The target is a DUF7344 domain-containing protein from Haloarculaceae, with this sequence: MSPASDGGSDTSLSREEMYSLLASRWRRYTLYCLFVYTTPVSLATVADTVAEFEHGVPAETIPDERLTVYMRLYHTHVPKLASAGVVDYDQSEDTLSPDTGLAQLEPYLRADALDDLDDHGSWPIER

Our starting design is a minibinder of 64 residues: MSKYRIPKPGEELSEEELLETIEAIKESADKFGVKAGPESSFVLIAYEKDGEVVLRLYKRKKEQ

Predicted structure:
């Protein structure tokens, strides 16, 4: 049985590819941004959001960390997601949008989100 | 408070509105998760209802 090209074959990810893409917390956070923001969304906005999810404080108060996140997204995570057909990166606008491969990851990302957001017992916030 | 209207995703909410939103979601959800630091500008909520996980992000108003 040879593989046949059908709708979505260029976006059909193997199980190993899916696990590899989902192995990075920052890649998962990036993809969550695509579920919750209107797209196209700027990479800077995504980086700010990821930095806040990671560090728990406003991104503007942690400029070195937000820059680190942005640079890692730009140089490593976005290229990996784009080459897998999961996101569409518009370099001239510096924006991200979903690409066709995201649909394959979506159920796993949504399931992972419950584990990634496991400080649910701390709300409302008590200091 | 079971009839509190859930705000549109991405809206900027006061602490009171966030609490009401979270309570409304927790009341109806099978599973619930929220990520927010004590001073973060965003609240990301994930919840499972009827076998589906929904993600929502809200902006957090910085108050007095």
């Amino acid at each position: 049985m040879s593989p046949a090209s059908d709708g979505g074959s260029d976006t059909s990810l193997s199980r190993e590819e899916m696990y590899s893409l989902l192995a990075s917390r920052w890649r998962r956070y990036t993809l969550y941004c695509l579920f919750v923001y209107t797209t196209p969304v700027s990479l800077a906005t995504v980086a700010d959001t990821v930095a806040e999810f990671e560090h728990g404080v406003p991104a503007e108060t942690i400029p070195d960390e937000r820059l680190t996140v942005y640079m890692r997204l730009y140089h490593t995570h976005v290229p990996k997601l784009a080459s897998a057909g999961v996101v569409d990166y518009d370099q001239s606008e510096d924006t991200l949008s979903p690409d066709t491969g995201l649909a394959q990851l979506e159920p796993y990302l949504r399931a992972d989100a419950l584990d990634d957001l496991d400080d649910h017992g701390s709300w409302p916030i008590e200091r | 408070m079971s009839k509190y209207r859930i705000p549109k995703p991405g809206e900027e909410l006061s602490e009171e509105e966030l609490l009401e939103t979270i309570e409304a979601i927790k009341e109806s959800a099978d599973k619930f998760g929220v990520k927010a630091g004590p001073e973060s500008s965003f609240v990301l909520i994930a919840y499972e209802k009827d076998g589906e996980v929904v993600l929502r992000l809200y902006k957090r108003k910085k108050e007095q």

Let's look first at the site. The binder lays three strands across a largely helical surface, covering the target's hydrophobic Y32, F35, V36, F53, A113, L114 and L117. It also forms hydrogen bonds with the target's E52 and R110, and its helix rests against the target's W123.

Nothing here has been tested at the bench: every structure and every effect on binding is a model's prediction. We compare each variant with the baseline, meaning the best design so far, and every change is in the binder.

## Variant 1: L18A+K35L+A46L

In the starting design, L18 touches the target's W123, K35 lies on its F53 and L117, and A46 sits against its A113 and L117. In the L18A+K35L+A46L variant, the binder's predicted hold on the target is far weaker. No reliable pose emerges, so we can only suspect that leucine crowds the space that suits alanine at 46.

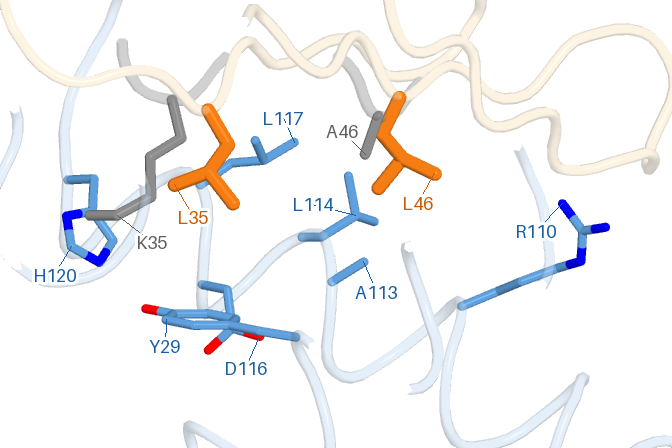
K35L and A46L near the target's Y29, A113 and L117, with old side chains in gray, new ones in orange and target residues in blue. The close-ups each come from a single predicted structure, whose polar contacts are dashed; the text follows the consensus of the predictions, so the two can differ.

## Variant 2: F42H+V43L

On the second strand, F42 leans on the target's E52 and V43 on its W123. Introduced into the binder, F42H+V43L gives a computed affinity that is roughly conserved. H42 hydrogen bonds to E52 through backbone and side chain, the binder's S40 settles against E52 too, and L43 still meets W123. Extra hydrogen bonds need not pay, perhaps because they replace bonds to water. We keep the baseline.

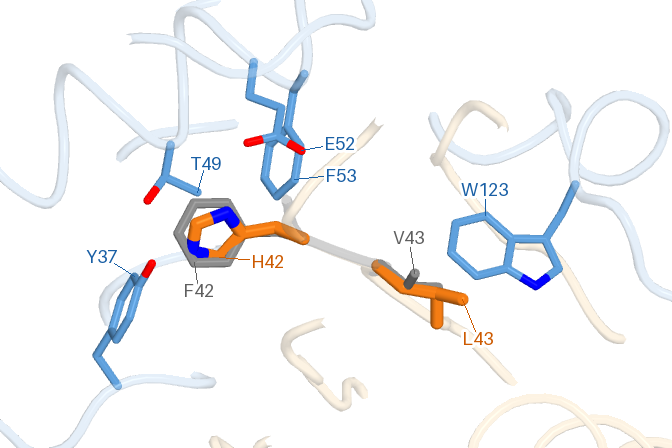
F42H and V43L with the target's E52, F53 and W123.

## Variant 3: K35R+E39L+V53L

Here K35 changes again, along with E39, which grazes the target's G56 and P58, and V53, which contacts its R110 and L114. K35R+E39L+V53L is predicted to yield a looser binder. The model cannot place it with confidence, so the contacts offer no explanation.

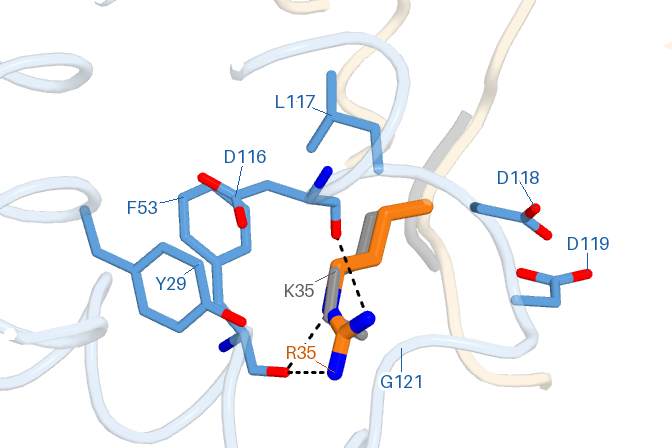
K35R among the target's Y29, F53 and L117.

## Variant 4: L18P+Y47L

We return to L18, beside the target's W123, and add Y47, which only brushes the target's L114. With L18P+Y47L, the modelled hold is much weaker, and the pose is uncertain. Proline lacks the amide hydrogen a helix relies on, so it may disturb the binder's fold, though losing the tyrosine could also matter.

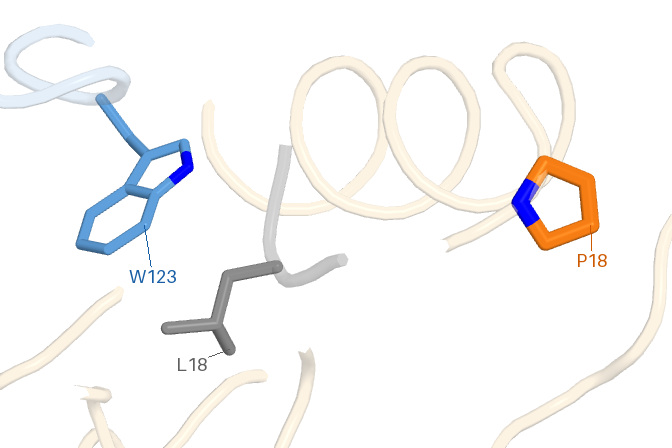
L18P beside the target's W123, with the variant laid onto the baseline's pose.

## Variant 5: E48P+L55A

The binder's E48 hardly reaches the target's L114, whereas L55 nestles among the target's Y32, F35 and A113. E48P+L55A gives an expected affinity that is severely compromised. We have no dependable pose, but two plausible causes: alanine leaves a hydrophobic patch unfilled, and proline interrupts a strand's hydrogen bonding.

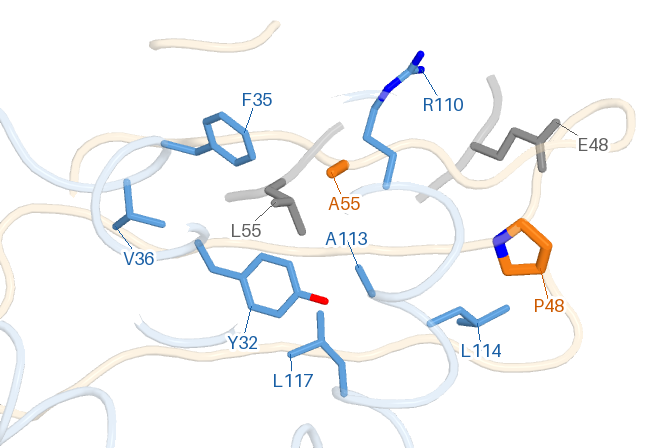
L55A and E48P with the target's Y32, F35, A113 and L114.

## Variant 6: G37N+V53Y+L57V

G37 skims the target's G56, V53 rests on its R110 and L114, and L57 covers its V36 and Y37. Applied to this binder, G37N+V53Y+L57V yields looser predicted binding, with no trustworthy pose. Tyrosine may be too bulky or valine too short, but we can't separate the three changes.

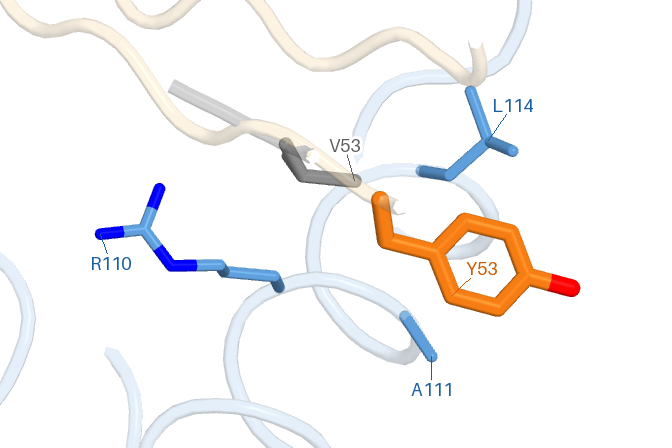
V53Y next to the target's R110, A111 and L114.

## Variant 7: K26A+K35N

Now take two lysines: K26 in the helix, with no lasting target contact, and K35, over the target's F53 and L117. In the K26A+K35N variant, the computed hold is essentially unchanged. N35 keeps that packing and hydrogen bonds to the target's Y29. The binder's F32 also reaches the target's I125, and its V34 gains a backbone bond to the target's G121. The contacts don't tell us why this brings no gain, and the starting design remains our baseline.

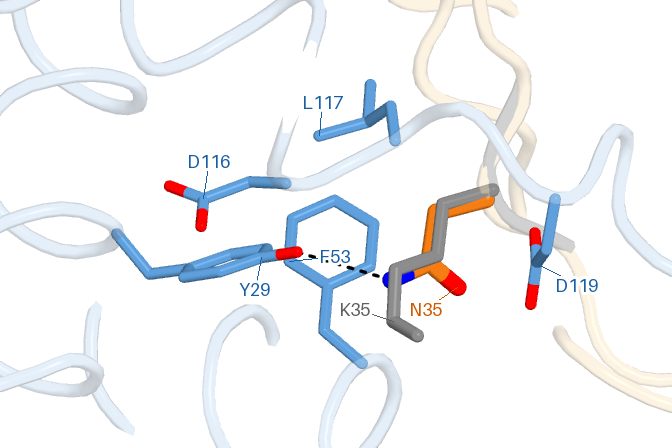
K35N with the target's Y29, F53 and L117.

## Variant 8: V34F+A46L

V34 shares a backbone hydrogen bond with the target's L117 and touches its W123, while A46 faces its A113 and L117. Introducing V34F+A46L sharply compromises the predicted affinity, and no convincing pose remains. Both variants containing A46L have now fared badly, which suggests limited room at 46, although neither tests it alone.

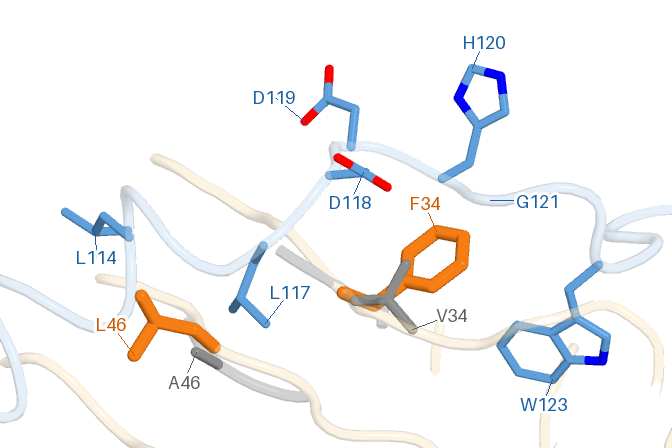
V34F and A46L near the target's L114, L117 and W123.

## Variant 9: G33A+K35Q

On the first strand, G33 makes only glancing contact with the target's L114 and L117, and K35 lies along its F53 and L117. G33A+K35Q yields a tighter binder in the model and becomes our baseline.

A33 now presses on the target's L114, L117 and D118. Q35 keeps the lysine's packing partners, adds Y29, and hydrogen bonds to Y29 and the backbone of F53. The binder's V34 loses its backbone bond to L117, and A46 its packing there. Presumably the added methyl group and well-placed amide together outweigh those losses.

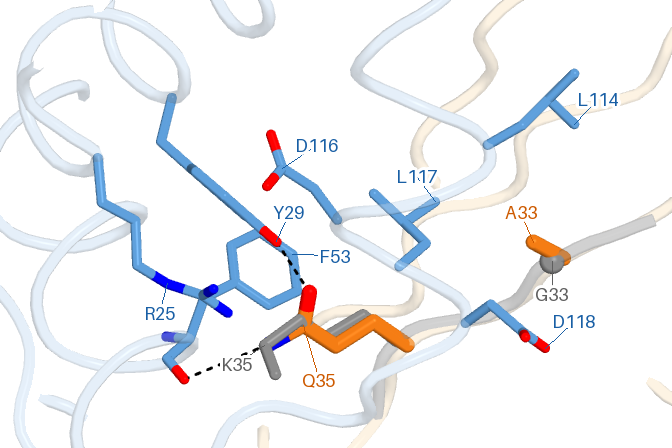
K35Q and G33A with the target's Y29, F53, L114, L117 and D118.

## Variant 10: P38S+S40H+I45W

These positions touch the target only lightly: P38 at its G56, S40 at its E52 and G56 to P58 loop, and I45 at its L117. In the P38S+S40H+I45W variant, the expected hold is far weaker. Without a credible pose, we can only guess that the larger rings clash or that the binder's loop loses its shape.

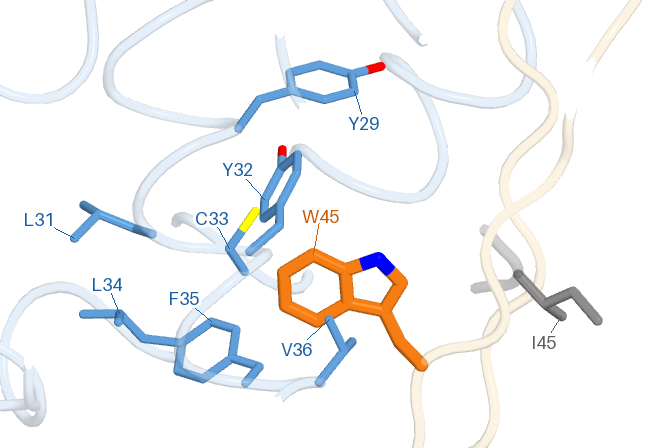
I45W laid onto the baseline's pose, with the target's Y29, Y32, F35 and V36.

## Variant 11: P38T+E39T+S40W

Staying in that binder loop, P38, E39 and S40 all hover at the edge of contact around the target's G56. P38T+E39T+S40W gives a modelled affinity that is greatly reduced, and the placement is unresolved. Like the previous variant, it removes the proline and enlarges residue 40, so either may be poorly tolerated.

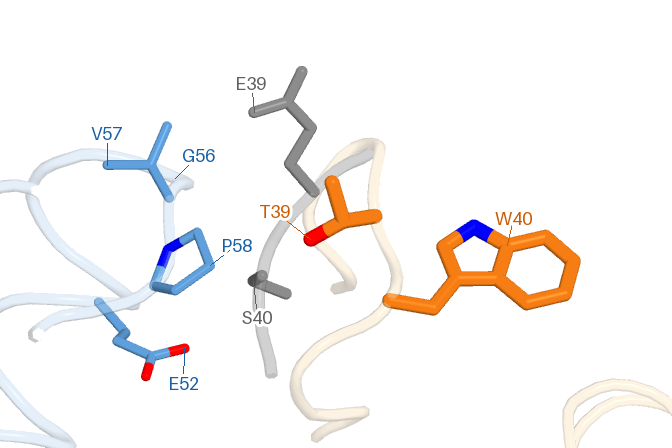
S40W and E39T laid onto the baseline's pose, near the target's E52, G56, V57 and P58.

## Variant 12: S41Q+L44Y

S41 hydrogen bonds to the target's E52, and L44 sits on its F53 and L117. Applied to the baseline, S41Q+L44Y is predicted to yield a far looser binder. There is no firm pose to inspect. A rigid, polar-tipped ring may fit this hydrophobic spot badly, or glutamine may upset the loop.

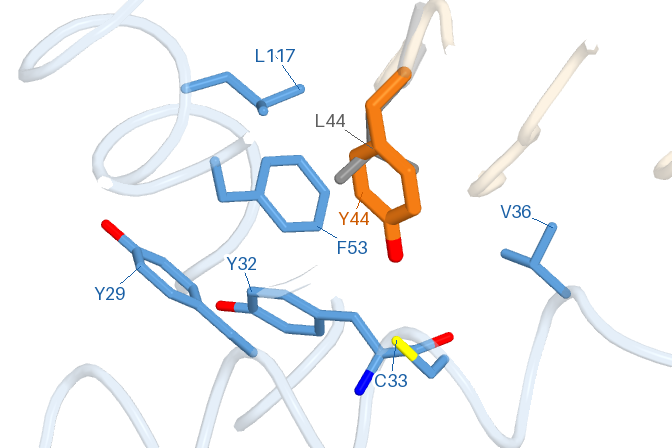
L44Y among the target's Y32, V36, F53 and L117.

## Variant 13: P9L+L19E+F42K

P9 just brushes the target's V36, L19 has no consistent partner, and F42 lies against the target's E52 and F53. With P9L+L19E+F42K, the computed hold is stronger, and we carry all three forward.

L9 packs against V36, while E19 only grazes the target's W123. K42 lies along the target's T49, E52 and F53, making a salt bridge and a backbone hydrogen bond with E52. Lysine probably suits this spot by offering both a greasy stem and a positive tip, though the other changes may contribute.

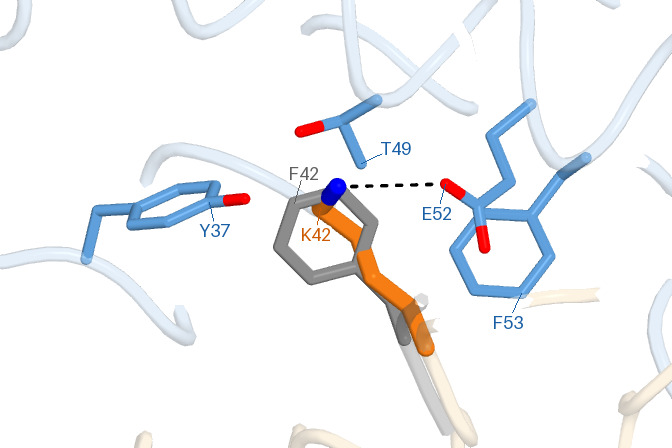
F42K with the target's T49, E52 and F53.

## Variant 14: G37A+L44M

G37 is still scarcely in contact with the target's G56, and L44 still covers its F53 and L117. Introduced into the binder, G37A+L44M gives an improved predicted affinity, so both join the baseline. A37 now rests on G56, and M44 reaches the target's Y32 while keeping F53 and L117. The likely benefit is closer packing, from one extra methyl group and a longer, more flexible chain.

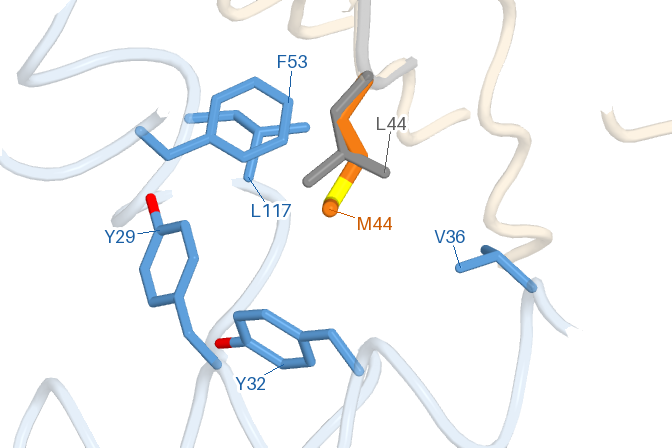
L44M among the target's Y32, F53 and L117.

## Variant 15: E19A+M44Y

In this baseline, E19 leans on the target's W123, and M44 spans its Y32, F53 and L117. In the E19A+M44Y variant, the modelled hold is far weaker.

The pose shifts. Y44 gives up Y32, touches the target's T49 and hydrogen bonds to its E52. The binder's helix leaves W123, and A33 loses the target's L114. Both variants with tyrosine at 44 fare badly, suggesting that the ring pushes the binder out of position.

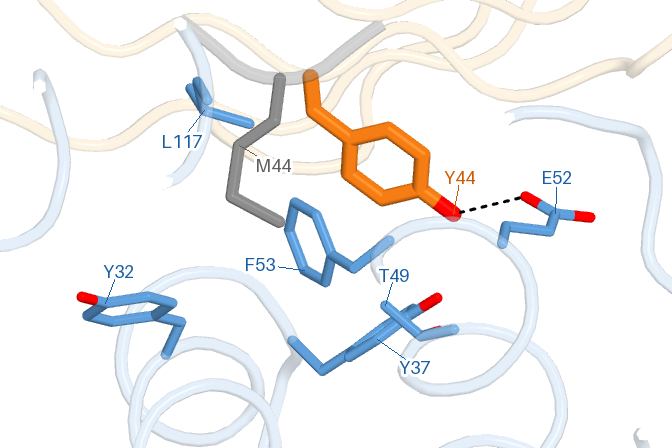
M44Y with the target's Y32, T49, E52, F53 and L117.

## Variant 16: I6E+S41P+V54D

I6 has no stable target contact, S41 hydrogen bonds to the target's E52 and touches its P58, and V54 barely reaches its R110. I6E+S41P+V54D yields a binder predicted to be tighter, and we keep all three.

D54 forms a salt bridge with R110, P41 sits against E52 and P58, and the binder's S40 closes on the target's G56. E6 still has no steady partner. The charge pair and a stiffer loop may be what offsets losing the serine's hydrogen bonds and the helix's contacts with the target's W123.

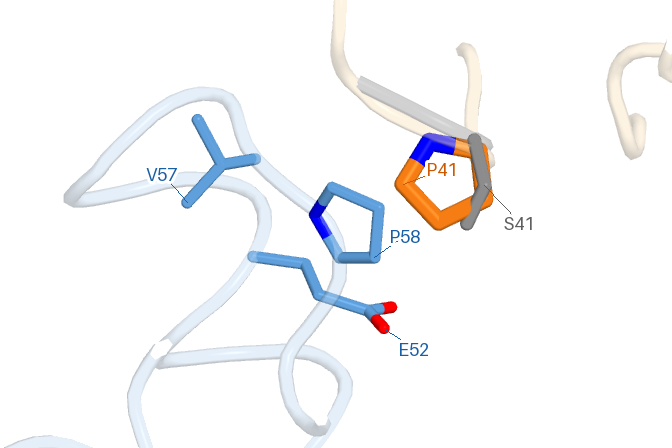
S41P beside the target's E52, V57 and P58.

## What this target wants

The best design carries I6E+P9L+L19E+G33A+K35Q+G37A+S41P+F42K+L44M+V54D. It is predicted to bind far better than the start, with a confidently modelled interface.

Here is its sequence: MSKYREPKLGEELSEEELEETIEAIKESADKFAVQAAPESPKVMIAYEKDGEVDLRLYKRKKEQ

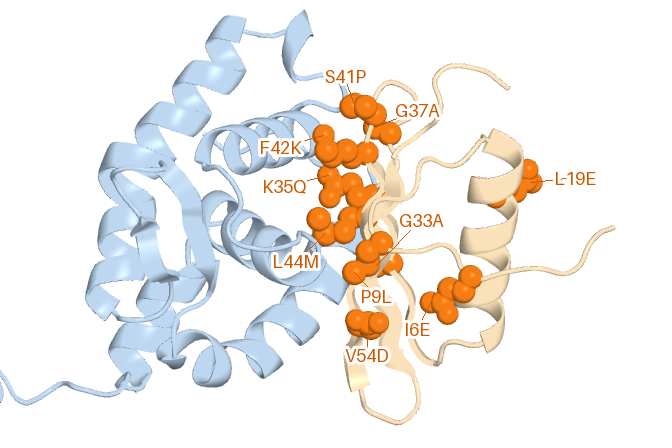
The final complex, with the target in pale blue, the binder in pale orange and side chains that differ from the start as orange spheres.

The predictions favor a hydrophobic center carried on the binder's strands. Flexible M44 covers the target's Y32, F53 and L117, while leucines at 55 and 57 cover its Y32, F35, V36 and Y37. Around the target's A113, L114 and L117, compact side chains are preferred: alanine at 33 and 46, and valine at 53.

Around that center, they favor matched polar partners: glutamine at 35 for the target's Y29, lysine at 42 for its E52, and aspartate at 54 for its R110. Facing the target's G56 to P58, they favor a loop of small residues and prolines, with A37, P38, S40 and P41. Contact with the target's W123 appears dispensable.

They disfavor variants with tyrosine at 44, extra bulk at 40, 46 or 53, shortened side chains at 55 or 57, or a new proline inside a helix or strand. Since every change comes with others, each of these preferences remains an inference.